Designing an antibody Fv against YhbQ

The target is YhbQ, a UPF0213 protein from Salmonella paratyphi B. The site spans helices and loops in its C-terminal part.

Target sequence: MTPWYLYLIRTADNALYTGITTDVARRYRQHQTGKGAKALRGKGELTLAFAAQVGDRSLALRIEYRIKQLTKRQKERLVTEREAFEALLSSLQTPVLKND

Starting Fv: VH: EVQLVQSGAEVKKPGSSVKVSCKASGGTFRYDLTSWVRQAPGQGLEWMGGIFIVFEFINYAQKFQGRVTITADESTSTAYMELSSLRSEDTAVYYCARWNLLKKPKETSWGQGTLVTVSS VL: NFMLTQPHSVSESPGKTVTISCTRSSGNIGRHYVYWYQQRPGSAPTTVIYRNNKRPSGVPDRFSGSIDSSSNSASLTISGLKTEDEADYYCQSTTDFGIYQVFGGGTKLTVL

Here is the predicted structure of the unmutated complex.
């Protein structure tokens, strides 16, 4: 029921951090205040470069894993091209079993 | 409707290379998956590799790793497959195939095929 | 890594129904989409089923696809067989993340 989101956080040194959450605003605030990921501590001002709804947790984990394997240049495509994210997400979707 | 038009048939000597092109018309080339599949005479379909163009994400079947190079040119909406160190067993029809991921991720389009004959 | 196994050939009379199986050697077939392709002699393949059970525009509704998780297989079913259905048929699936593609060995369908 609760949708998961994929987000990218830009650090002051222009790196992109990938994460997933059910609440982007809350998680971003946690990162800003040093209560989030260890990798983002001491990275200066953080900005939310990208966020998009994914779906269920399983799909969110799959796209997070895939995006973490991308280079910085490839991640920038997600920031500037919504269609790149949509195509990637589409390529990762799996069948839903409907038998009860 | 997406159409894929491939370059013409080629006759090659062993040890040489061949580069086959696949021009797409219509669709969303940049956001598609493009695959290369070959078929030797009397044999089945064999996946060689593919490219997810927007990310320049390229994967090759292990059998062809080191001999195949897949590229794309977005300005002409054309994908390429180059196979080097050709042998007689590389004689086959080479197909490109394209998955539309955005608008209608429901179908695969196929090129007409390119016959490559490797003979001494 | 996995294989998709199809019968080498099947035959049936016009007007009858045929089912072509596609069995996955490892991993769960239900976790990845299956595609079916028709190839007539001398022609490029064409898609007759995508995403397990959906038909592209122009494919008759007598073509259908299904998944059987208990046998780890997919099936292409062709009802009301016509002589024009005589062709080779290939199933295709992927590994994780939809990148690597595996084709079945192909099935020659003979009508009559």
């Amino acid at each position: 029921m609760t949708p998961w989101y994929l987000y990218l956080i830009r650090t002051a040194d222009n790196a992109l951090y990938t994460g997933i959450t059910t609440d982007v605003a809350r998680r971003y605030r946690q990162h800003q205040t040093g209560k989030g990921a260890k990798a983002l501590r001491g990275k200066g001002e953080l900005t939310l470069a990208f966020a998009a709804q994914v779906g269920d947790r399983s799909l969110a984990l799959r796209i997070e894993y895939r995006i973490k394997q991308l280079t910085k240049r490839q991640k920038e495509r997600l920031v500037t091209e919504r269609e790149a994210f949509e195509a990637l997400l589409s390529s990762l979707q799996t069948p839903v079993l409907k038998n009860d | 409707e997406v159409q894929l038009v491939q370059s013409g048939a080629e006759v090659k000597k062993p040890g040489s290379s061949v580069k086959v092109s696949c021009k797409a018309s219509g669709g969303t080339f940049r956001y598609d998956l493009t695959s290369w599949v070959r078929q030797a005479p009397g044999q089945g379909l064999e996946w060689m590799g593919g490219i997810f163009i927007v990310f320049e994400f390229i994967n090759y079947a292990q059998k062809f790793q080191g001999r195949v190079t897949i590229t794309a040119d977005e300005s002409t909406s054309t994908a390429y497959m180059e196979l080097s160190s050709l042998r007689s067993e590389d004689t086959a029809v080479y197909y490109c195939a394209r998955w539309n991921l955005l608008k209608k991720p429901k179908e695969t389009s196929w090129g007409q095929g390119t016959l490559v004959t490797v003979s001494s | 890594n996995f294989m998709l196994t199809q019968p080498h050939s099947v035959s049936e009379s016009p007007g009858k129904t045929v089912t072509i199986s596609c069995t996955r050697s490892s991993g769960n077939i239900g976790r990845h989409y299956v595609y079916w392709y028709q190839q007539r002699p001398g022609s490029a393949p064409t898609t007759v089923i995508y995403r397990n059970n959906k038909r592209p525009s122009g494919v008759p509704d007598r073509f259908s696809g299904s998944i059987d998780s208990s046998s780890n297989s997919a099936s292409l079913t062709i009802s009301g067989l016509k002589t024009e259905d005589e062709a080779d048929y290939y199933c295709q699936s992927t590994t994780d993340f939809g990148i690597y593609q595996v084709f079945g060995g192909g099935t020659k369908l003979t009508v009559l």

Numbering is sequential along each chain, and residues without a heavy-chain or light-chain label belong to the target. All structures and binding effects here are computed, and only experiments could confirm them. Each mutant is compared with the working design, the best so far.

1. Q: What happens with heavy-chain Tyr31 to Gln and Phe55 to Met? A: Predicted binding is reduced. Glutamine loses tyrosine's hydrogen bond to target Glu81 and its packing against Glu83 and Ala84. Methionine keeps most of phenylalanine's contacts but misses Ala84. Either substitution could be responsible.

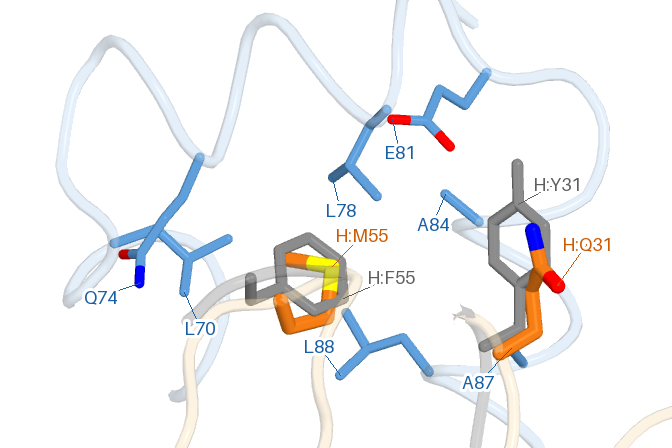
Heavy-chain Tyr31 to Gln and Phe55 to Met near target Glu81, Ala84 and Leu88, with old side chains gray, new ones orange and target residues blue. In every panel, a dashed line is a polar contact in that particular model; only those that persist from model to model count as bonds in the text.

2. Q: How do light-chain Tyr33 to Trp and Phe97 to Glu fare? A: They come out slightly ahead in the prediction and enter the working design. Tryptophan still lies against target Thr94 and Pro95 and adds a hydrogen bond to the Gln93 backbone. Glutamate gives up packing against Arg62, Tyr65 and Leu92, but may suit the nearby arginines.

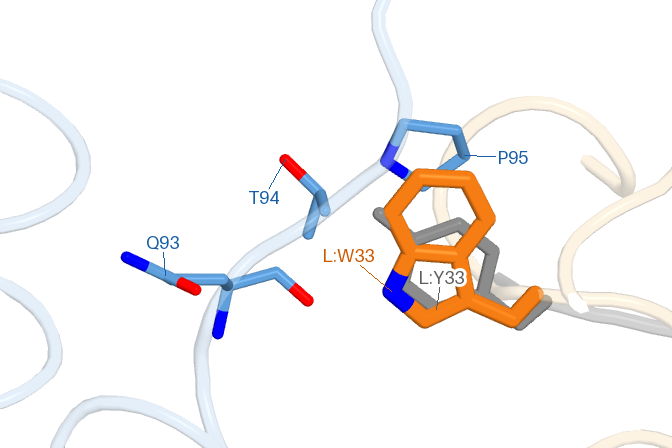
Light-chain Tyr33 to Trp beside target Gln93, Thr94 and Pro95.

3. Q: What about light-chain His32 to Asn and Trp33 to Tyr? A: Predicted binding is unchanged, so neither is kept. Asparagine, like histidine, only grazes the target. Tyrosine replaces the hydrogen bond to Gln93 with packing, suggesting that either ring serves.

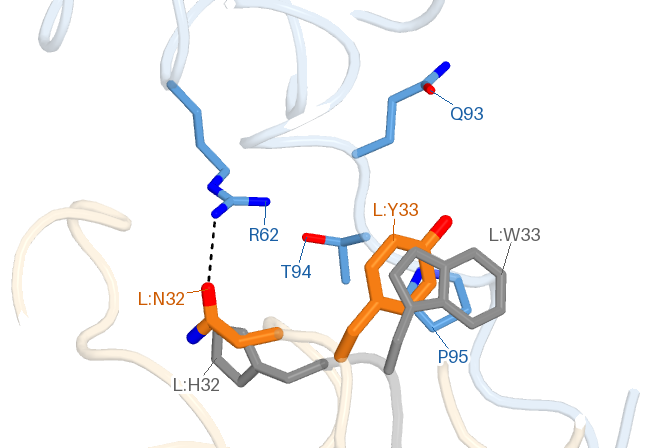
Light-chain His32 to Asn and Trp33 to Tyr near target Gln93 and Pro95.

4. Q: What follows from heavy-chain Phe52 to Leu and Glu56 to Asp? A: The pair is predicted to be neutral. Leucine retains target Leu88 but loses Ala87, and the shorter aspartate loses the salt bridge to Arg73. A new bridge from heavy-chain Lys104 to target Glu86 may compensate.

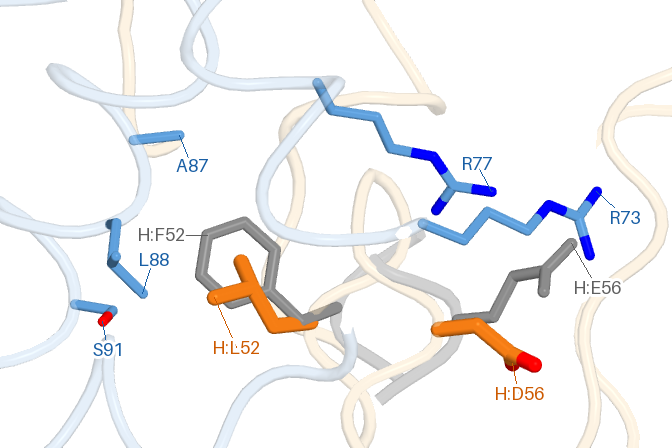
Heavy-chain Phe52 to Leu and Glu56 to Asp near target Arg73 and Leu88.

5. Q: How do light-chain Arg31 to Ser and Thr94 to Tyr perform? A: Predicted binding is weaker. Neither position makes firm contact before or after. Elsewhere, heavy-chain Val54 loses its backbone hydrogen bond to target Arg77 while other bonds form, leaving the cause unclear.

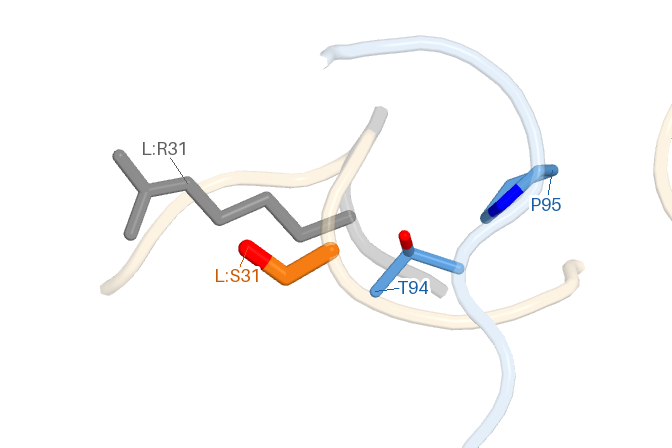
Light-chain Arg31 to Ser beside target Thr94 and Pro95.

6. Q: What if heavy-chain Phe55 to Leu and Lys103 to Ala join light-chain Arg31 to Ser and Asn52 to Asp? A: This mutant comes out behind in the prediction. Leucine rests against target Arg77, abandoning phenylalanine's contacts with Leu70, Leu78, Ala84 and Leu88. That hydrophobic loss plausibly outweighs serine's new hydrogen bonds to Arg62.

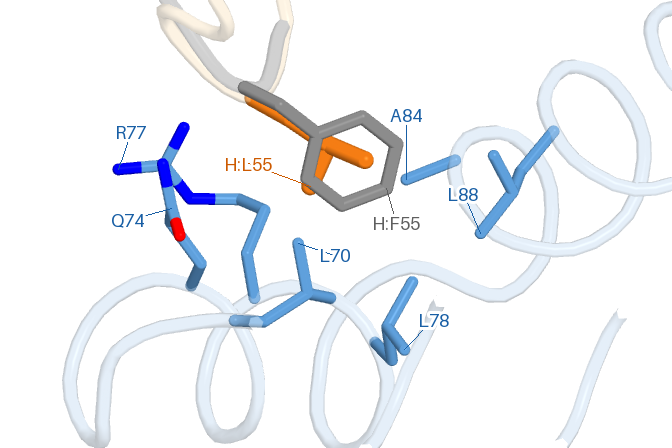
Heavy-chain Phe55 to Leu among target Leu70, Arg77, Leu78 and Leu88.

7. Q: What do light-chain Arg31 to Ser and His32 to Asn do? A: They leave predicted binding about the same. Both positions stay at the fringe of the interface. Light-chain Glu97 gains a salt bridge to target Arg62, without evident net benefit.

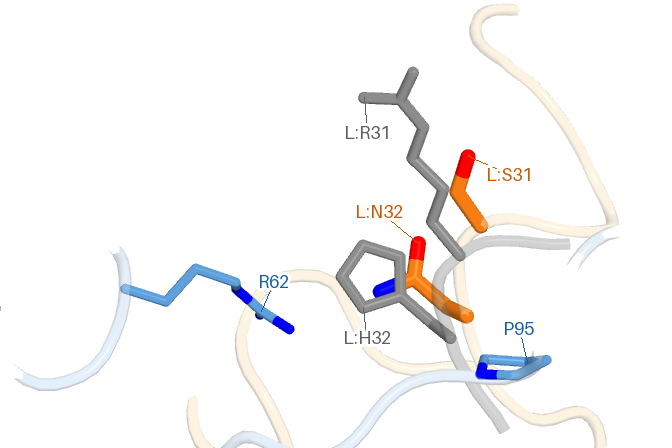
Light-chain Arg31 to Ser and His32 to Asn near target Arg62 and Pro95.

8. Q: How about heavy-chain Phe52 to Leu, Phe55 to Leu, Leu101 to Ala and Lys106 to Leu? A: Little change in affinity is expected. Here heavy-chain Leu55 reaches target Leu78, Ala84 and Leu88, which may explain why it is tolerated. Heavy-chain Leu52 preserves the old packing, and alanine keeps the backbone hydrogen bond to target Ser90.

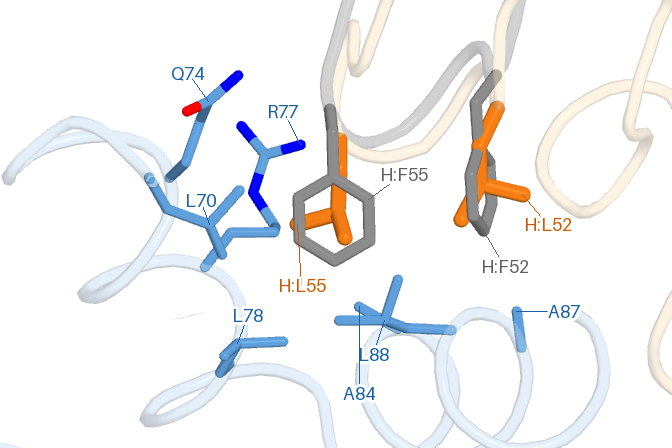
Heavy-chain Phe52 to Leu and Phe55 to Leu near target Leu78, Ala84 and Leu88.

9. Q: What comes of heavy-chain Phe55 to Leu with light-chain Trp33 to Tyr? A: The combination is predicted to be deleterious. Tyrosine stays against the target loop, but leucine loses Leu70, Leu78 and Ala84. Poorer coverage of that hydrophobic patch seems the likelier cause.

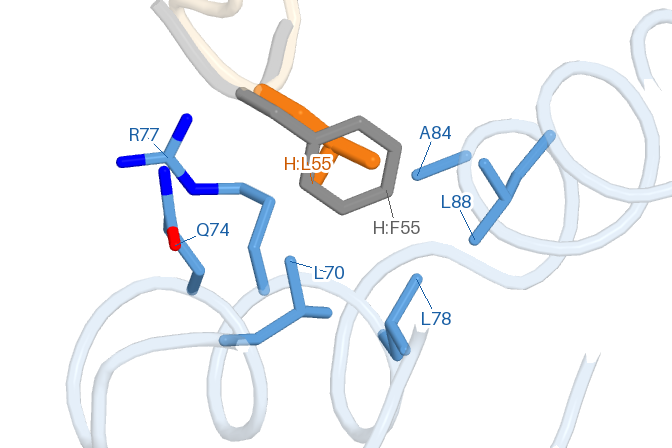
Heavy-chain Phe55 to Leu near target Leu70, Leu78 and Ala84.

10. Q: How do heavy-chain Arg30 to Lys and Val54 to Trp fare? A: Predicted binding is much weaker. Lysine preserves the salt bridge to target Glu81. Tryptophan adds packing against Arg77 and Glu81, but the backbone hydrogen bond to Arg77 disappears. Its bulk may fit poorly against this helical surface.

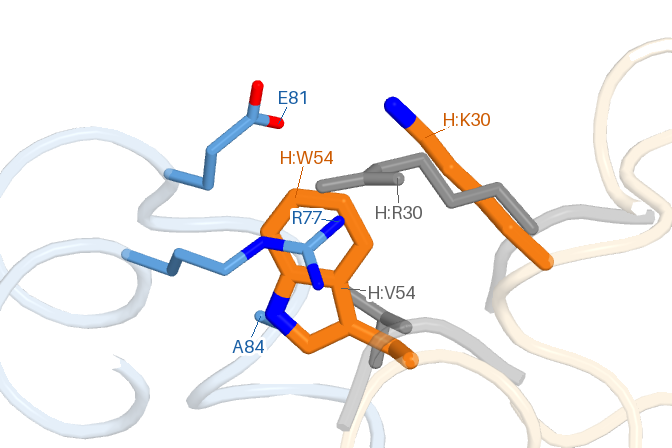
Heavy-chain Arg30 to Lys and Val54 to Trp near target Arg77 and Glu81.

11. Q: What about heavy-chain Leu101 to Ala with light-chain Arg31 to Ser? A: Predicted binding is unchanged. Alanine sheds packing against target Ser90 and Ser91 but keeps Ala87 and the backbone hydrogen bond to Ser90, so the longer side chain appears dispensable. The new serine remains peripheral.

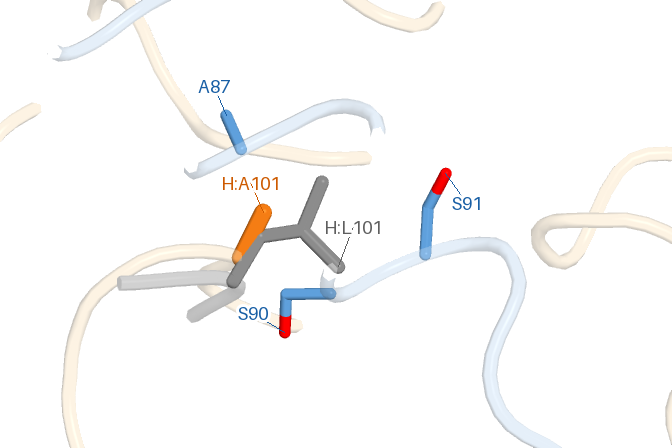
Heavy-chain Leu101 to Ala beside target Ala87, Ser90 and Ser91.

12. Q: What if heavy-chain Phe57 to Ile and Lys103 to Ala join light-chain Arg31 to Ser and Trp33 to Tyr? A: Predicted binding is improved, and all four enter the working design. Tyrosine adds packing against target Gln93, and the hydrogen bond there now links the two backbones. The other three positions make little or no contact before or after. No single substitution can be credited.

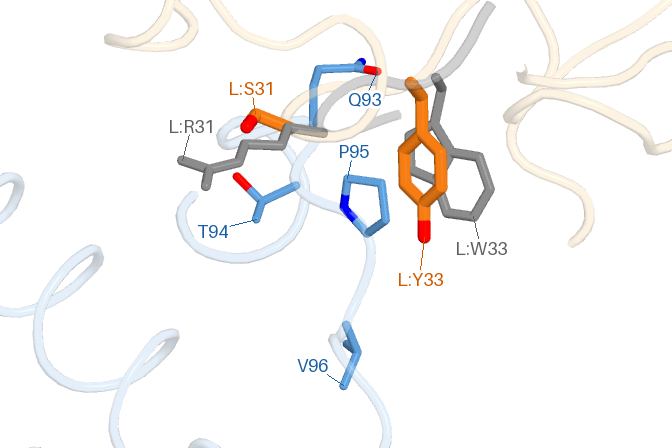
Light-chain Arg31 to Ser and Trp33 to Tyr near target Gln93 and Pro95.

13. Q: What follows from heavy-chain Tyr31 to His plus light-chain Asn52 to Leu, Thr94 to Ser and Gly98 to Tyr? A: They are expected to reduce affinity. Histidine keeps the hydrogen bond to target Glu81 but loses Ala84 and Ala87, and light-chain Tyr33 loses its backbone bond to target Gln93. These losses may outweigh the new tyrosine's contacts with Arg66, Leu88, Ser91 and Leu92.

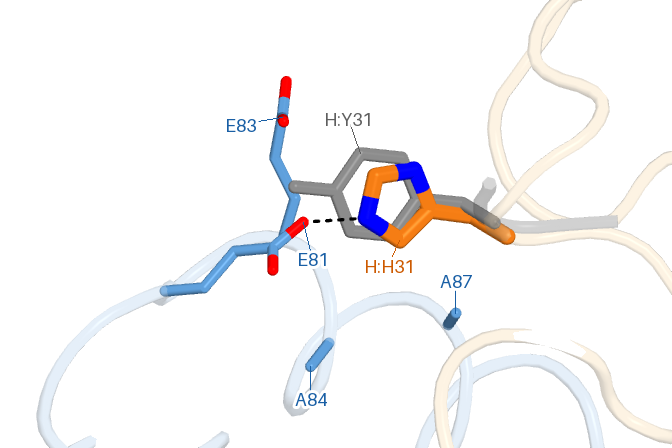
Heavy-chain Tyr31 to His beside target Glu81, Glu83 and Ala84.

14. Q: How do heavy-chain Lys106 to Leu and light-chain Tyr33 to Leu perform? A: They come out level in the prediction. Light-chain Leu33 still covers target Gln93 through Pro95, though without the backbone bond, while heavy-chain Leu106 only brushes target Ser90. Packing along the loop may matter more than aromaticity.

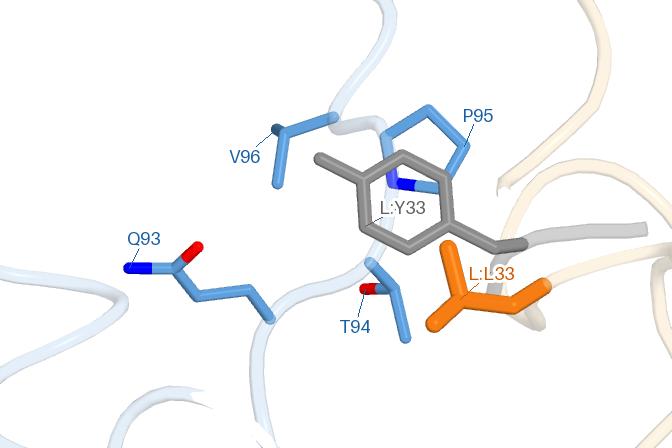
Light-chain Tyr33 to Leu beside target Gln93, Thr94 and Pro95.

15. Q: What do heavy-chain Leu33 to Ser and light-chain His32 to Asn do? A: Predicted binding is slightly stronger, and both join the working design. The heavy-chain position has no lasting target contact, and asparagine trades packing against Gln93 for glancing contacts. These changes do not explain the gain.

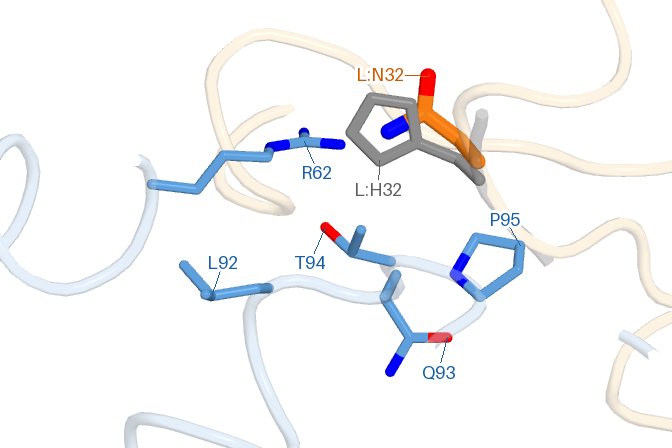
Light-chain His32 to Asn near target Arg62, Leu92 and Gln93.

16. Q: How about heavy-chain Phe52 to Leu and Lys106 to Gln with light-chain Asn52 to Asp and Thr94 to Tyr? A: The set is predicted to be neutral. The heavy-chain substitutions loosen contact with target Ala87, Leu88, Ser90 and Ser91. Tyrosine's new packing against Gln93 and added contacts with Leu70 may offset this.

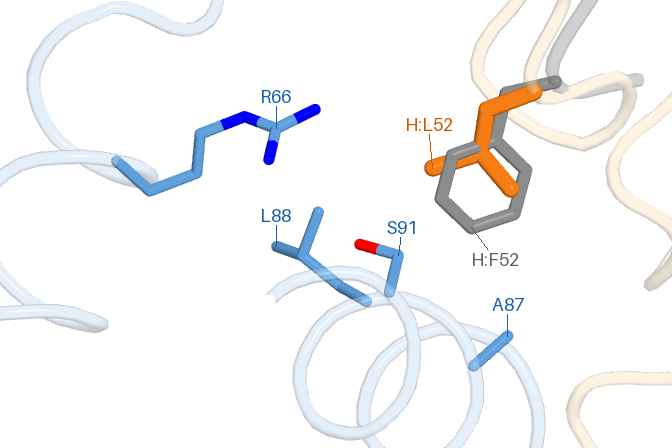
Heavy-chain Phe52 to Leu near target Ala87, Leu88 and Ser91.

17. Q: What comes of heavy-chain Tyr31 to Gln and Phe52 to Leu with light-chain Tyr33 to Asn and Tyr35 to Leu? A: Predicted binding is greatly reduced. The Fv shifts on the target, losing hydrogen bonds to Glu81 and Gln93 and the salt bridge to Arg73. Removing four aromatic side chains together probably leaves too little to hold it in place.

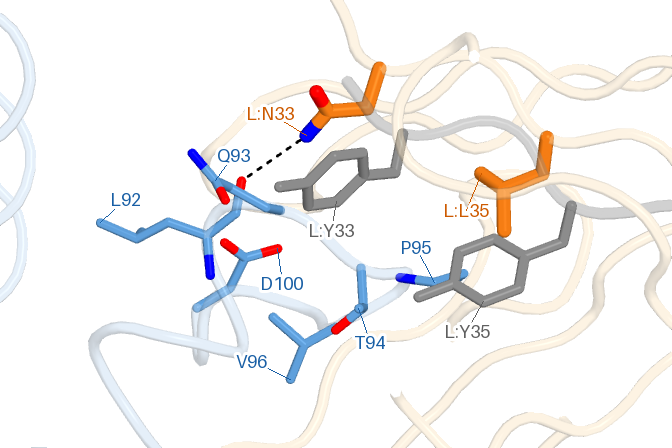
Light-chain Tyr33 to Asn and Tyr35 to Leu near target Leu92, Gln93 and Pro95.

18. Q: What happens with light-chain Thr94 to Leu and Glu97 to Ile? A: The mutant falls behind in the prediction. Isoleucine stays against target Arg66 but cannot form glutamate's salt bridge to Arg62, a plausible cause. Leucine also loses threonine's faint contact with Gln93.

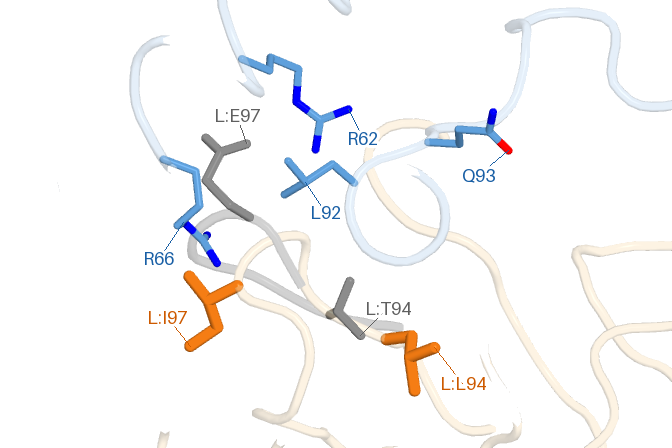
Light-chain Thr94 to Leu and Glu97 to Ile near target Arg62, Arg66 and Gln93.

The best design is mutant 15, with a confidently modelled interface and predicted binding far stronger than at the start. It carries heavy-chain Leu33 to Ser, Phe57 to Ile and Lys103 to Ala, and light-chain Arg31 to Ser, His32 to Asn and Phe97 to Glu.

Final Fv: VH: EVQLVQSGAEVKKPGSSVKVSCKASGGTFRYDSTSWVRQAPGQGLEWMGGIFIVFEIINYAQKFQGRVTITADESTSTAYMELSSLRSEDTAVYYCARWNLLAKPKETSWGQGTLVTVSS VL: NFMLTQPHSVSESPGKTVTISCTRSSGNIGSNYVYWYQQRPGSAPTTVIYRNNKRPSGVPDRFSGSIDSSSNSASLTISGLKTEDEADYYCQSTTDEGIYQVFGGGTKLTVL

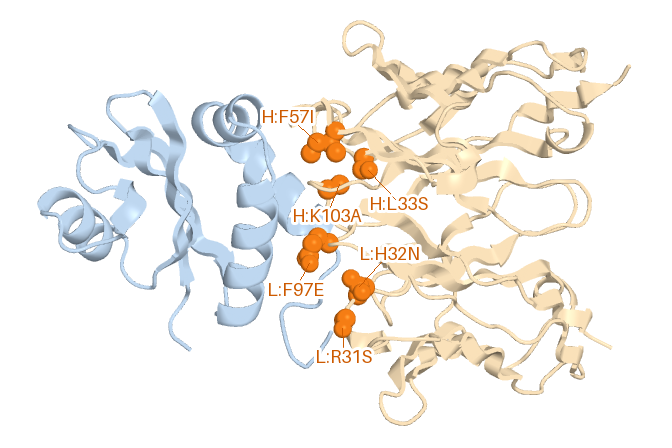
The final complex, with the target pale blue, the binder pale orange and side chains that differ from the start as orange spheres.

The predictions favor a hydrophobic center with polar partners around it, although every mutant combines substitutions, so individual roles are inferred. Heavy-chain position 55 needs to cover target Leu78, Ala84 and Leu88, which phenylalanine does more reliably than leucine or methionine. Heavy-chain Tyr31 supplies both a ring for packing and a hydrogen bond to target Glu81. Heavy-chain positions 52 and 101 can tolerate smaller hydrophobic side chains.

On the light chain, the predictions favor a sizeable side chain at position 33, such as tyrosine, tryptophan or leucine, along target Gln93 through Pro95. They also favor light-chain Glu97 over hydrophobic alternatives beside target Arg62 and Arg66. They argue against great bulk at heavy-chain position 54, glutamine or histidine at heavy-chain position 31, and stripping aromatic contacts from both chains at once.